# A helical minibinder against a RelE/ParE family toxin

The starting design was a 72-residue minibinder that laid its second and third helices against a type II toxin-antitoxin system RelE/ParE family toxin from the Parcubacteria group.

Target: MIHYSIHFTKRSEDDAVRLDSSILKRISVAIETKLSVDPVRFGKPLGYSLRYVRTLRIGDWRVLYQISRTTVIILTIRHRREGYGDLS

Starting design: MTKEETLAVVDEMARRARRLARKARSKEKKKRVDELQIYILGLRAFVNQPNPDPEIVRQYIKDIEAMLKALA

Structure prediction before any mutation:
């Protein structure tokens, strides 16, 4: 069993700061129990030909991430209806 | 291609994507531009990792360029 280290981009850290604490806890638990253990199994590709970005759904929230060797890179955390803001 | 050169390409792609985002009106186009912006974020994060695989970088750029052209 491979254990994946979790790396948050600055964008995903900024996203997390804006979350309610109960939502942040649910998302943090899901990242630790699912993505650090088996990020291929627990998430799915974002789209058909989108080979590098994956999504994990937690209620009305999505964690968008990618896998680089044994690191899971958390790219952004979004509400399902949020999506058209500036990304940096 | 050096890391600095790659990040300059990423910056240019990000500028193009932001222009598309300002012009997008339909829900469908907004969704596609959002996915494009997520991919550019992904490439930037990948390039900033230690020793990124250059083949993956090239494929990322190819995918993003195709999306930019399709949405232009």
């Amino acid at each position: 069993m491979i254990h994946y280290s979790i790396h948050f981009t600055k964008r995903s850290e900024d996203d997390a700061v804006r979350l309610d604490s109960s939502i942040l806890k649910r998302i943090s638990v899901a990242i630790e129990t699912k993505l650090s253990v088996d990020p291929v199994r627990f998430g799915k590709p974002l789209g058909y030909s989108l080979r590098y970005v994956r999504t994990l759904r937690i209620g009305d929230w999505r964690v968008l991430y990618q896998i680089s060797r044994t690191t899971v890179i958390i790219l952004t955390i979004r509400h399902r209806r949020e999506g058209y803001g500036d990304l940096s | 291609m050096t890391k600095e050169e790659t990040l300059a390409v990423v910056d240019e792609m990000a500028r193009r994507a932001r222009r598309l985002a300002r012009k997008a009106r339909s829900k469908e186009k907004k969704k596609r531009v959002d996915e494009l912006q997520i991919y550019i974020l992904g490439l930037r994060a990948f390039v900033n990792q230690p020793n990124p695989d250059p083949e993956i970088v090239r494929q990322y750029i190819k995918d993003i360029e195709a999306m930019l052209k399709a949405l232009a």

All structures and outcomes here were computed by a structural model and remain unverified by experiment.

Helix 2 crossed the target's strands and reached the loop around target Y84, while helix 3 lay along the loop holding target L50, R51 and Y52. Each candidate was compared with the reference, the best design up to that point. Mutations always refer to the binder.

## Helix 2 across the target's face

The first candidate carried L41->Y, where the helix 2 leucine had rested on target R11 and L75. Predicted affinity rose, and this became the reference. The tyrosine kept both partners, added target T9 and L87, and hydrogen-bonded to T9 and the R11 backbone. A large ring with a polar tip probably suited this partly greasy, partly polar site.

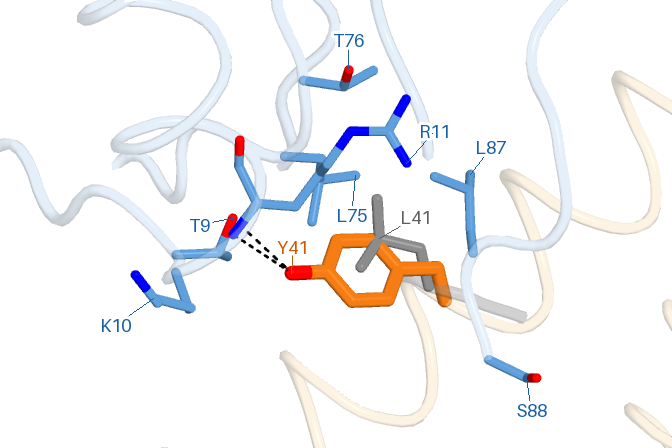
L41->Y near target T9, R11, L75 and L87, with the old side chain gray, the new one orange and target residues blue. These views use one predicted model apiece and draw its polar contacts as dashes; the text counts only contacts that most of the models share.

E35->K reversed the charge of a helix 2 residue touching target L50. The mutation was predicted to be neutral and was not kept. Lysine lay against target L46 as well as L50, suggesting that the side chain's carbon stem mattered more than its charge.

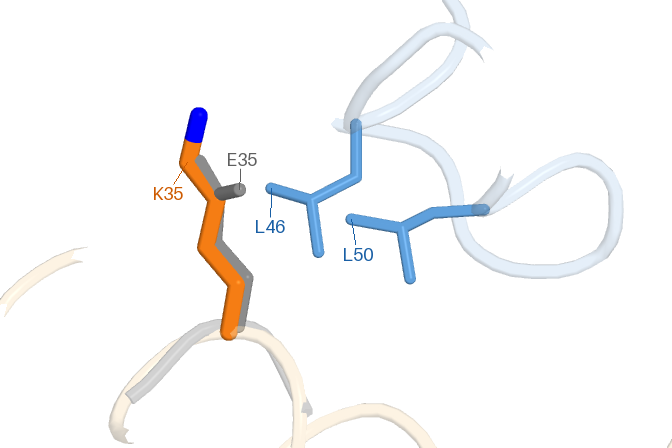
E35->K beside target L46 and L50.

Y39->V and Q49->V came together. Binder Y39 had covered target L50, Y52 and V53 and hydrogen-bonded to the R51 and Y52 backbone, while Q49, in the loop after helix 2, touched target I73. The pair was predicted to bind worse. V49 still met I73, but V39 only grazed the target loop and lost the hydrogen bonds, making it the likelier cause.

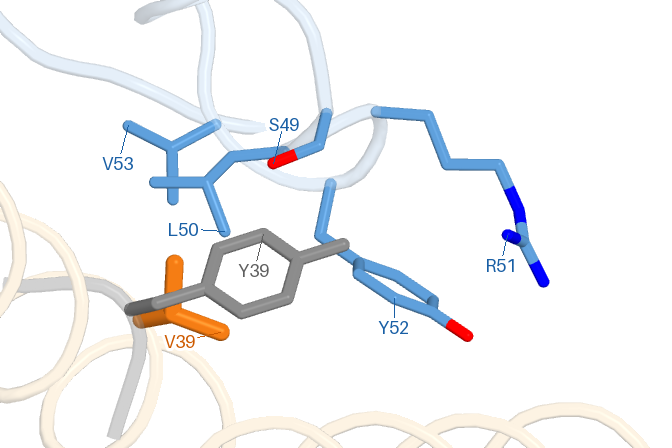
Y39->V at the target loop from S49 to V53.

## The target's L50 loop and its surroundings

On helix 3, Y60->F and D63->Y replaced a tyrosine that leaned on target Y52 and hydrogen-bonded to Q66, and an aspartate salt-bridged to target R51. Predicted affinity fell sharply. F60 touched Y52 and V53, and Y63 touched L50, but both polar links were gone. The new packing apparently could not compensate, though neither mutation was tested alone.

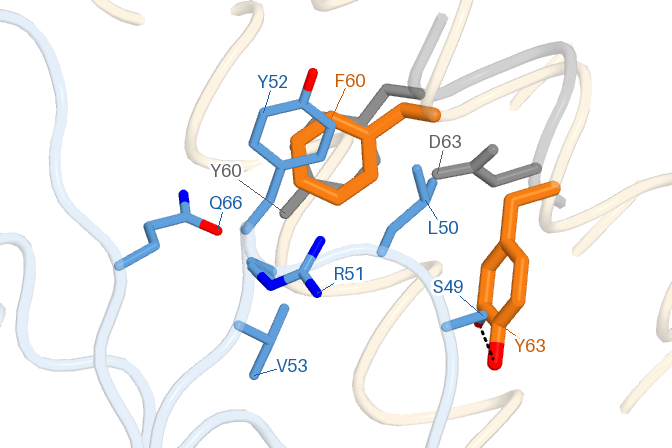
Y60->F and D63->Y with target L50, R51, Y52, V53 and Q66.

E35->I and Q49->I altered the residues touching target L50 and I73, respectively. This candidate was far inferior by the score. I35 met target L46 instead, and I49 stayed on I73. Binder Y39 also traded its hydrogen bonds to the R51 and Y52 backbone for one to L46, so the harm may have been indirect.

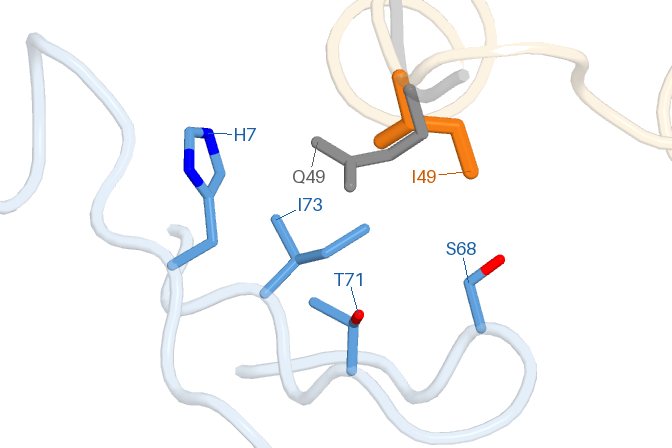
Q49->I among target H7, S68, T71 and I73.

M67->E put an acid where a helix 3 methionine had met target L50. Predicted binding was about the same, and the reference stood. Glutamate merely brushed target S49, so the methionine's contact probably contributed little.

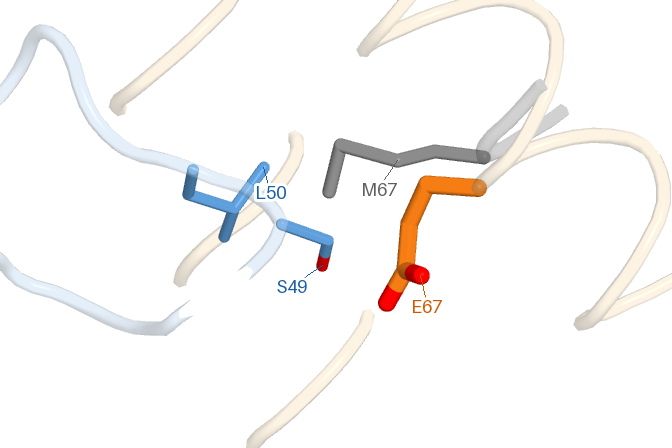
M67->E next to target S49 and L50.

## Along helix 2 and toward the target's tail

I38->A was paired with Q49->H. The isoleucine had sat against target L64, R78 and L87, and the glutamine against I73. Together they were predicted to boost binding, and both joined Y41 in the new reference. A38 touched target Y84, while H49 reached H7 as well as I73. Binder D34 lost its salt bridge to target R78, but D34 and binder R18 gained hydrogen bonds to the backbone of target Y84 and S88, respectively. The smaller side chain may have let the target's tail settle closer, although the histidine could equally have supplied the gain.

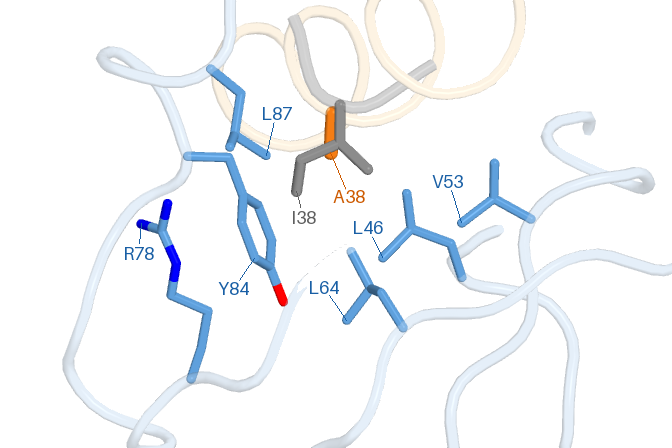
I38->A amid target L64, R78, Y84 and L87.

D34->E lengthened a residue that contacted target G83 and Y84 and bonded to the Y84 and G85 backbone. Alongside it, Q37->N shortened one bonded to target S88. The combination left predicted affinity essentially unchanged and was set aside. Only the G85 bond disappeared from these two positions, so similar polar side chains seemed able to serve.

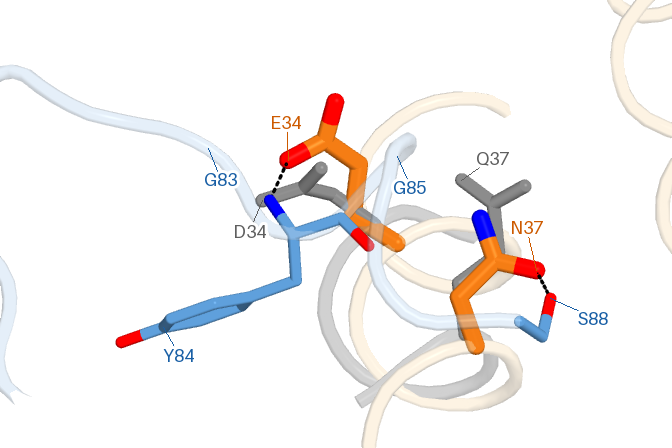
D34->E and Q37->N with target G83, Y84, G85 and S88.

R18->K and Y60->H changed a helix 1 arginine bonded to the target S88 backbone and the tyrosine that met target Y52 and Q66. They were predicted to be strongly deleterious. K18 hardly reached S88, and H60 kept Y52 but not Q66. The salt bridge from binder D63 to target R51 also vanished. Shorter reach at either position could have been responsible.

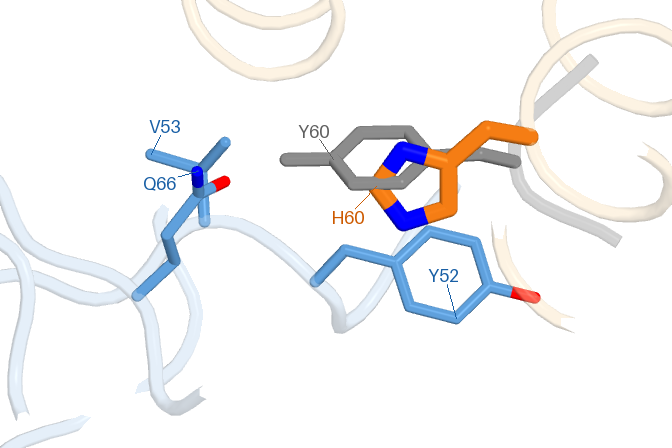
Y60->H near target Y52, V53 and Q66.

Another candidate combined Q37->A with Y41->R. Q37 had bonded to target S88, while Y41 lay on R11, L75 and L87 and bonded to T9 and the L75 backbone. It was predicted to bind much worse. A37 touched L87 but gave up S88. R41 found the backbone of target Y84 and D86, yet placed a positive charge close to target R11, and repulsion plausibly contributed.

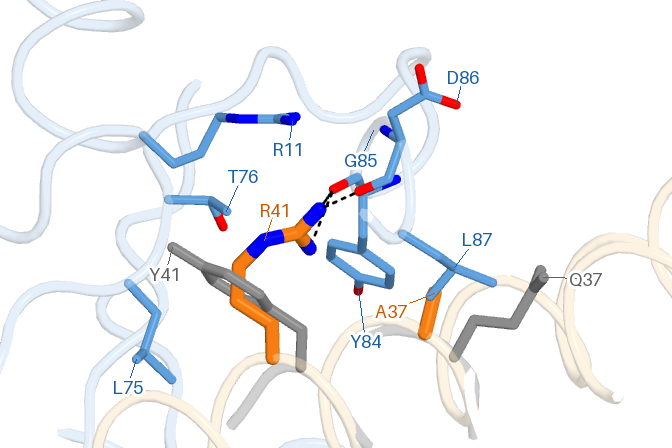
Y41->R and Q37->A with target R11, L75, Y84, D86 and L87.

## Around target Y52

A45->T enlarged a helix 2 residue that only skimmed target T9, Q66 and L75, while Y60->W replaced the tyrosine on target Y52 and Q66. The score was about level, so neither was adopted. T45 rested on L75, and W60 covered Y52 and V53 without bonding to Q66. That bond was thus apparently dispensable here, perhaps offset by the added packing.

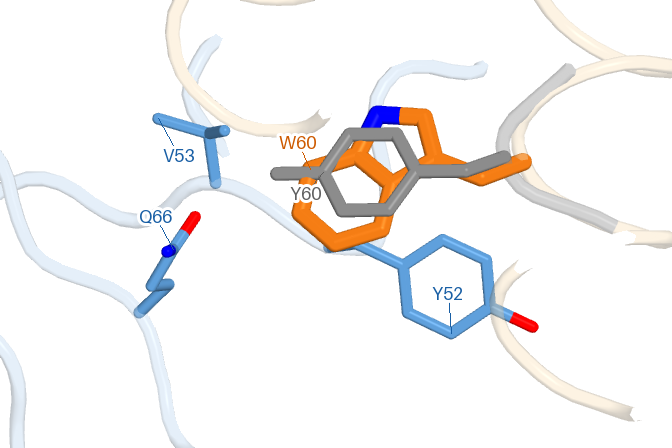
Y60->W beside target Y52, V53 and Q66.

Q59->M changed a helix 3 glutamine lying against target R51 and Y52. On its own, it was predicted to diminish binding. Both packing contacts were lost, leaving a backbone hydrogen bond with Y52. A nonpolar side chain probably fitted poorly beside the charged arginine.

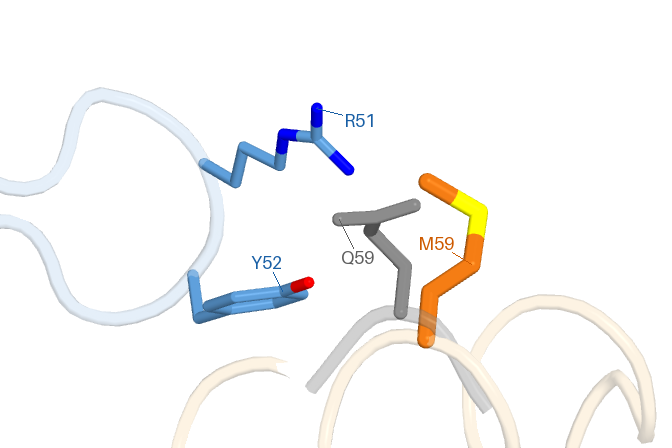
Q59->M with target R51 and Y52.

Y39->W and A45->F enlarged both the tyrosine bonded to the target's R51 and Y52 backbone and the alanine near T9 and L75. A large fall in predicted affinity followed. W39 touched target L46, L50 and V53 but made neither backbone bond. F45 pressed on T9 and L75, and binder Y41 lost its bond to T9. Crowding at either site could explain the result.

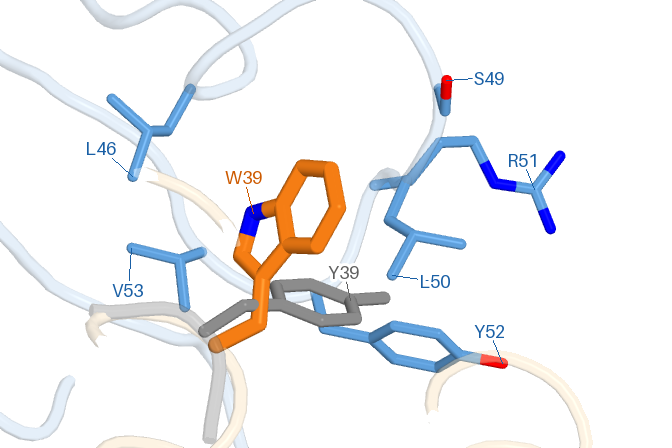
Y39->W against target L46, L50, R51, Y52 and V53.

Q59->E returned to the glutamine on target R51 and Y52. It was predicted to make little difference and was not carried forward. Glutamate kept Y52 and formed a salt bridge with R51. Together with the methionine result, this suggested a preference for polarity, with no extra reward for charge.

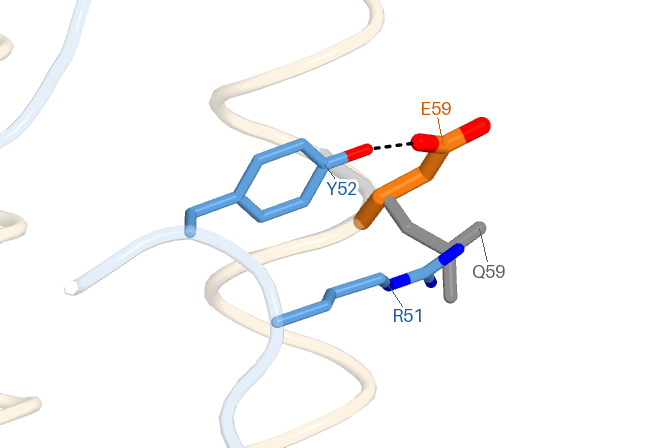
Q59->E with target R51 and Y52.

## Target L75 and the neighboring strand

Y41->L restored the original leucine in place of the tyrosine bonded to target T9 and the L75 backbone. It came with F46->Y, at a helix 2 ring lying on target Q66 and S68. The pair proved markedly inferior by the score. L41 still packed against R11, L75 and L87 but made no hydrogen bonds, and Y46 kept only S68. The earlier single mutation at position 41 implicated the leucine, though Y46 may have added to the loss.

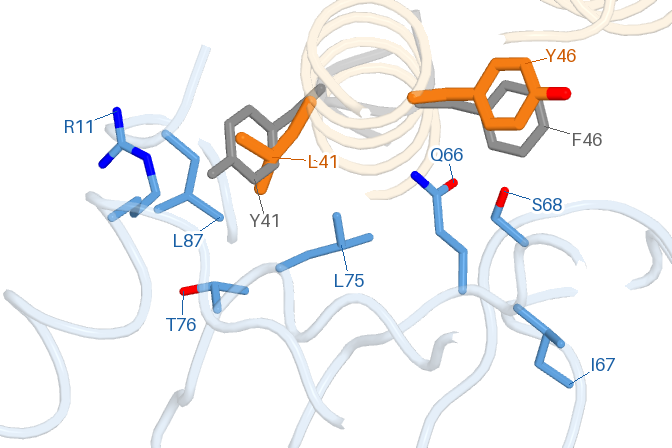
Y41->L and F46->Y with target R11, Q66, S68, L75 and L87.

Y41->S and F46->Q removed both rings, one from the target's T9 and L75 site and the other from Q66 and S68. These mutations were predicted to diminish binding greatly. S41 touched only target L87, and Q46 hydrogen-bonded to S68. Binder R18 and D34 also lost backbone bonds to the target's tail. The smaller polar residues probably left too much surface uncovered.

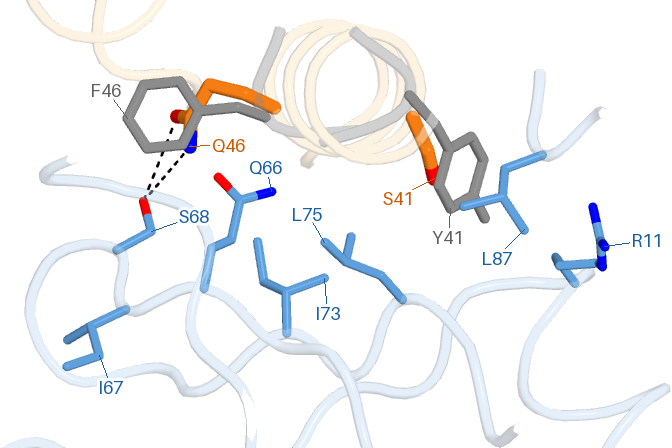
Y41->S and F46->Q with target R11, Q66, S68, L75 and L87.

## What the predictions favor

The best design carried L41->Y, I38->A and Q49->H. It was predicted to bind far better than the start, with a confidently modelled interface.

Final design: MTKEETLAVVDEMARRARRLARKARSKEKKKRVDELQAYIYGLRAFVNHPNPDPEIVRQYIKDIEAMLKALA

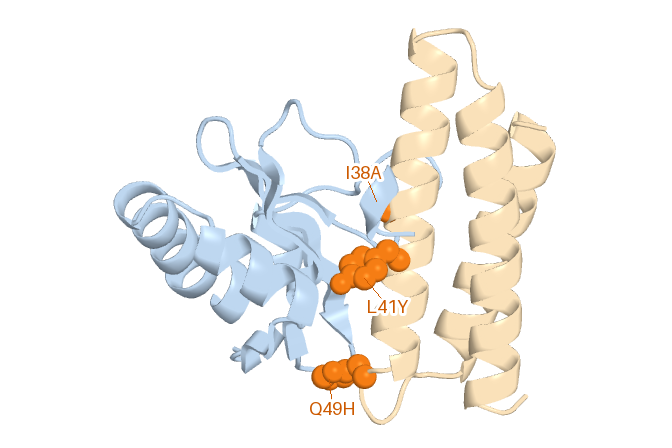
The whole final complex, with the target pale blue, the binder pale orange and side chains that differ from the start as orange spheres.

The predictions most clearly favored tyrosine at binder position 41, covering target R11, L75 and L87 while hydrogen-bonding to T9. They also favored a polar residue, glutamine or glutamate, at 59 beside target R51. Evidence from paired mutations supported a small residue at 38 together with histidine at 49, tyrosine at 39 to reach the target loop's backbone, and phenylalanine at 46. It likewise supported keeping a large aromatic at 60, aspartate at 63 opposite target R51, and polar residues at 18, 34 and 37 along the target's tail.

Binder position 35 tolerated lysine and 67 tolerated glutamate. The changes to avoid, by these predictions, were methionine at 59 and, less separably, a positive charge near target R11, a smaller residue at 41, valine or tryptophan at 39, a bulky ring at 45, and isoleucines at both 35 and 49.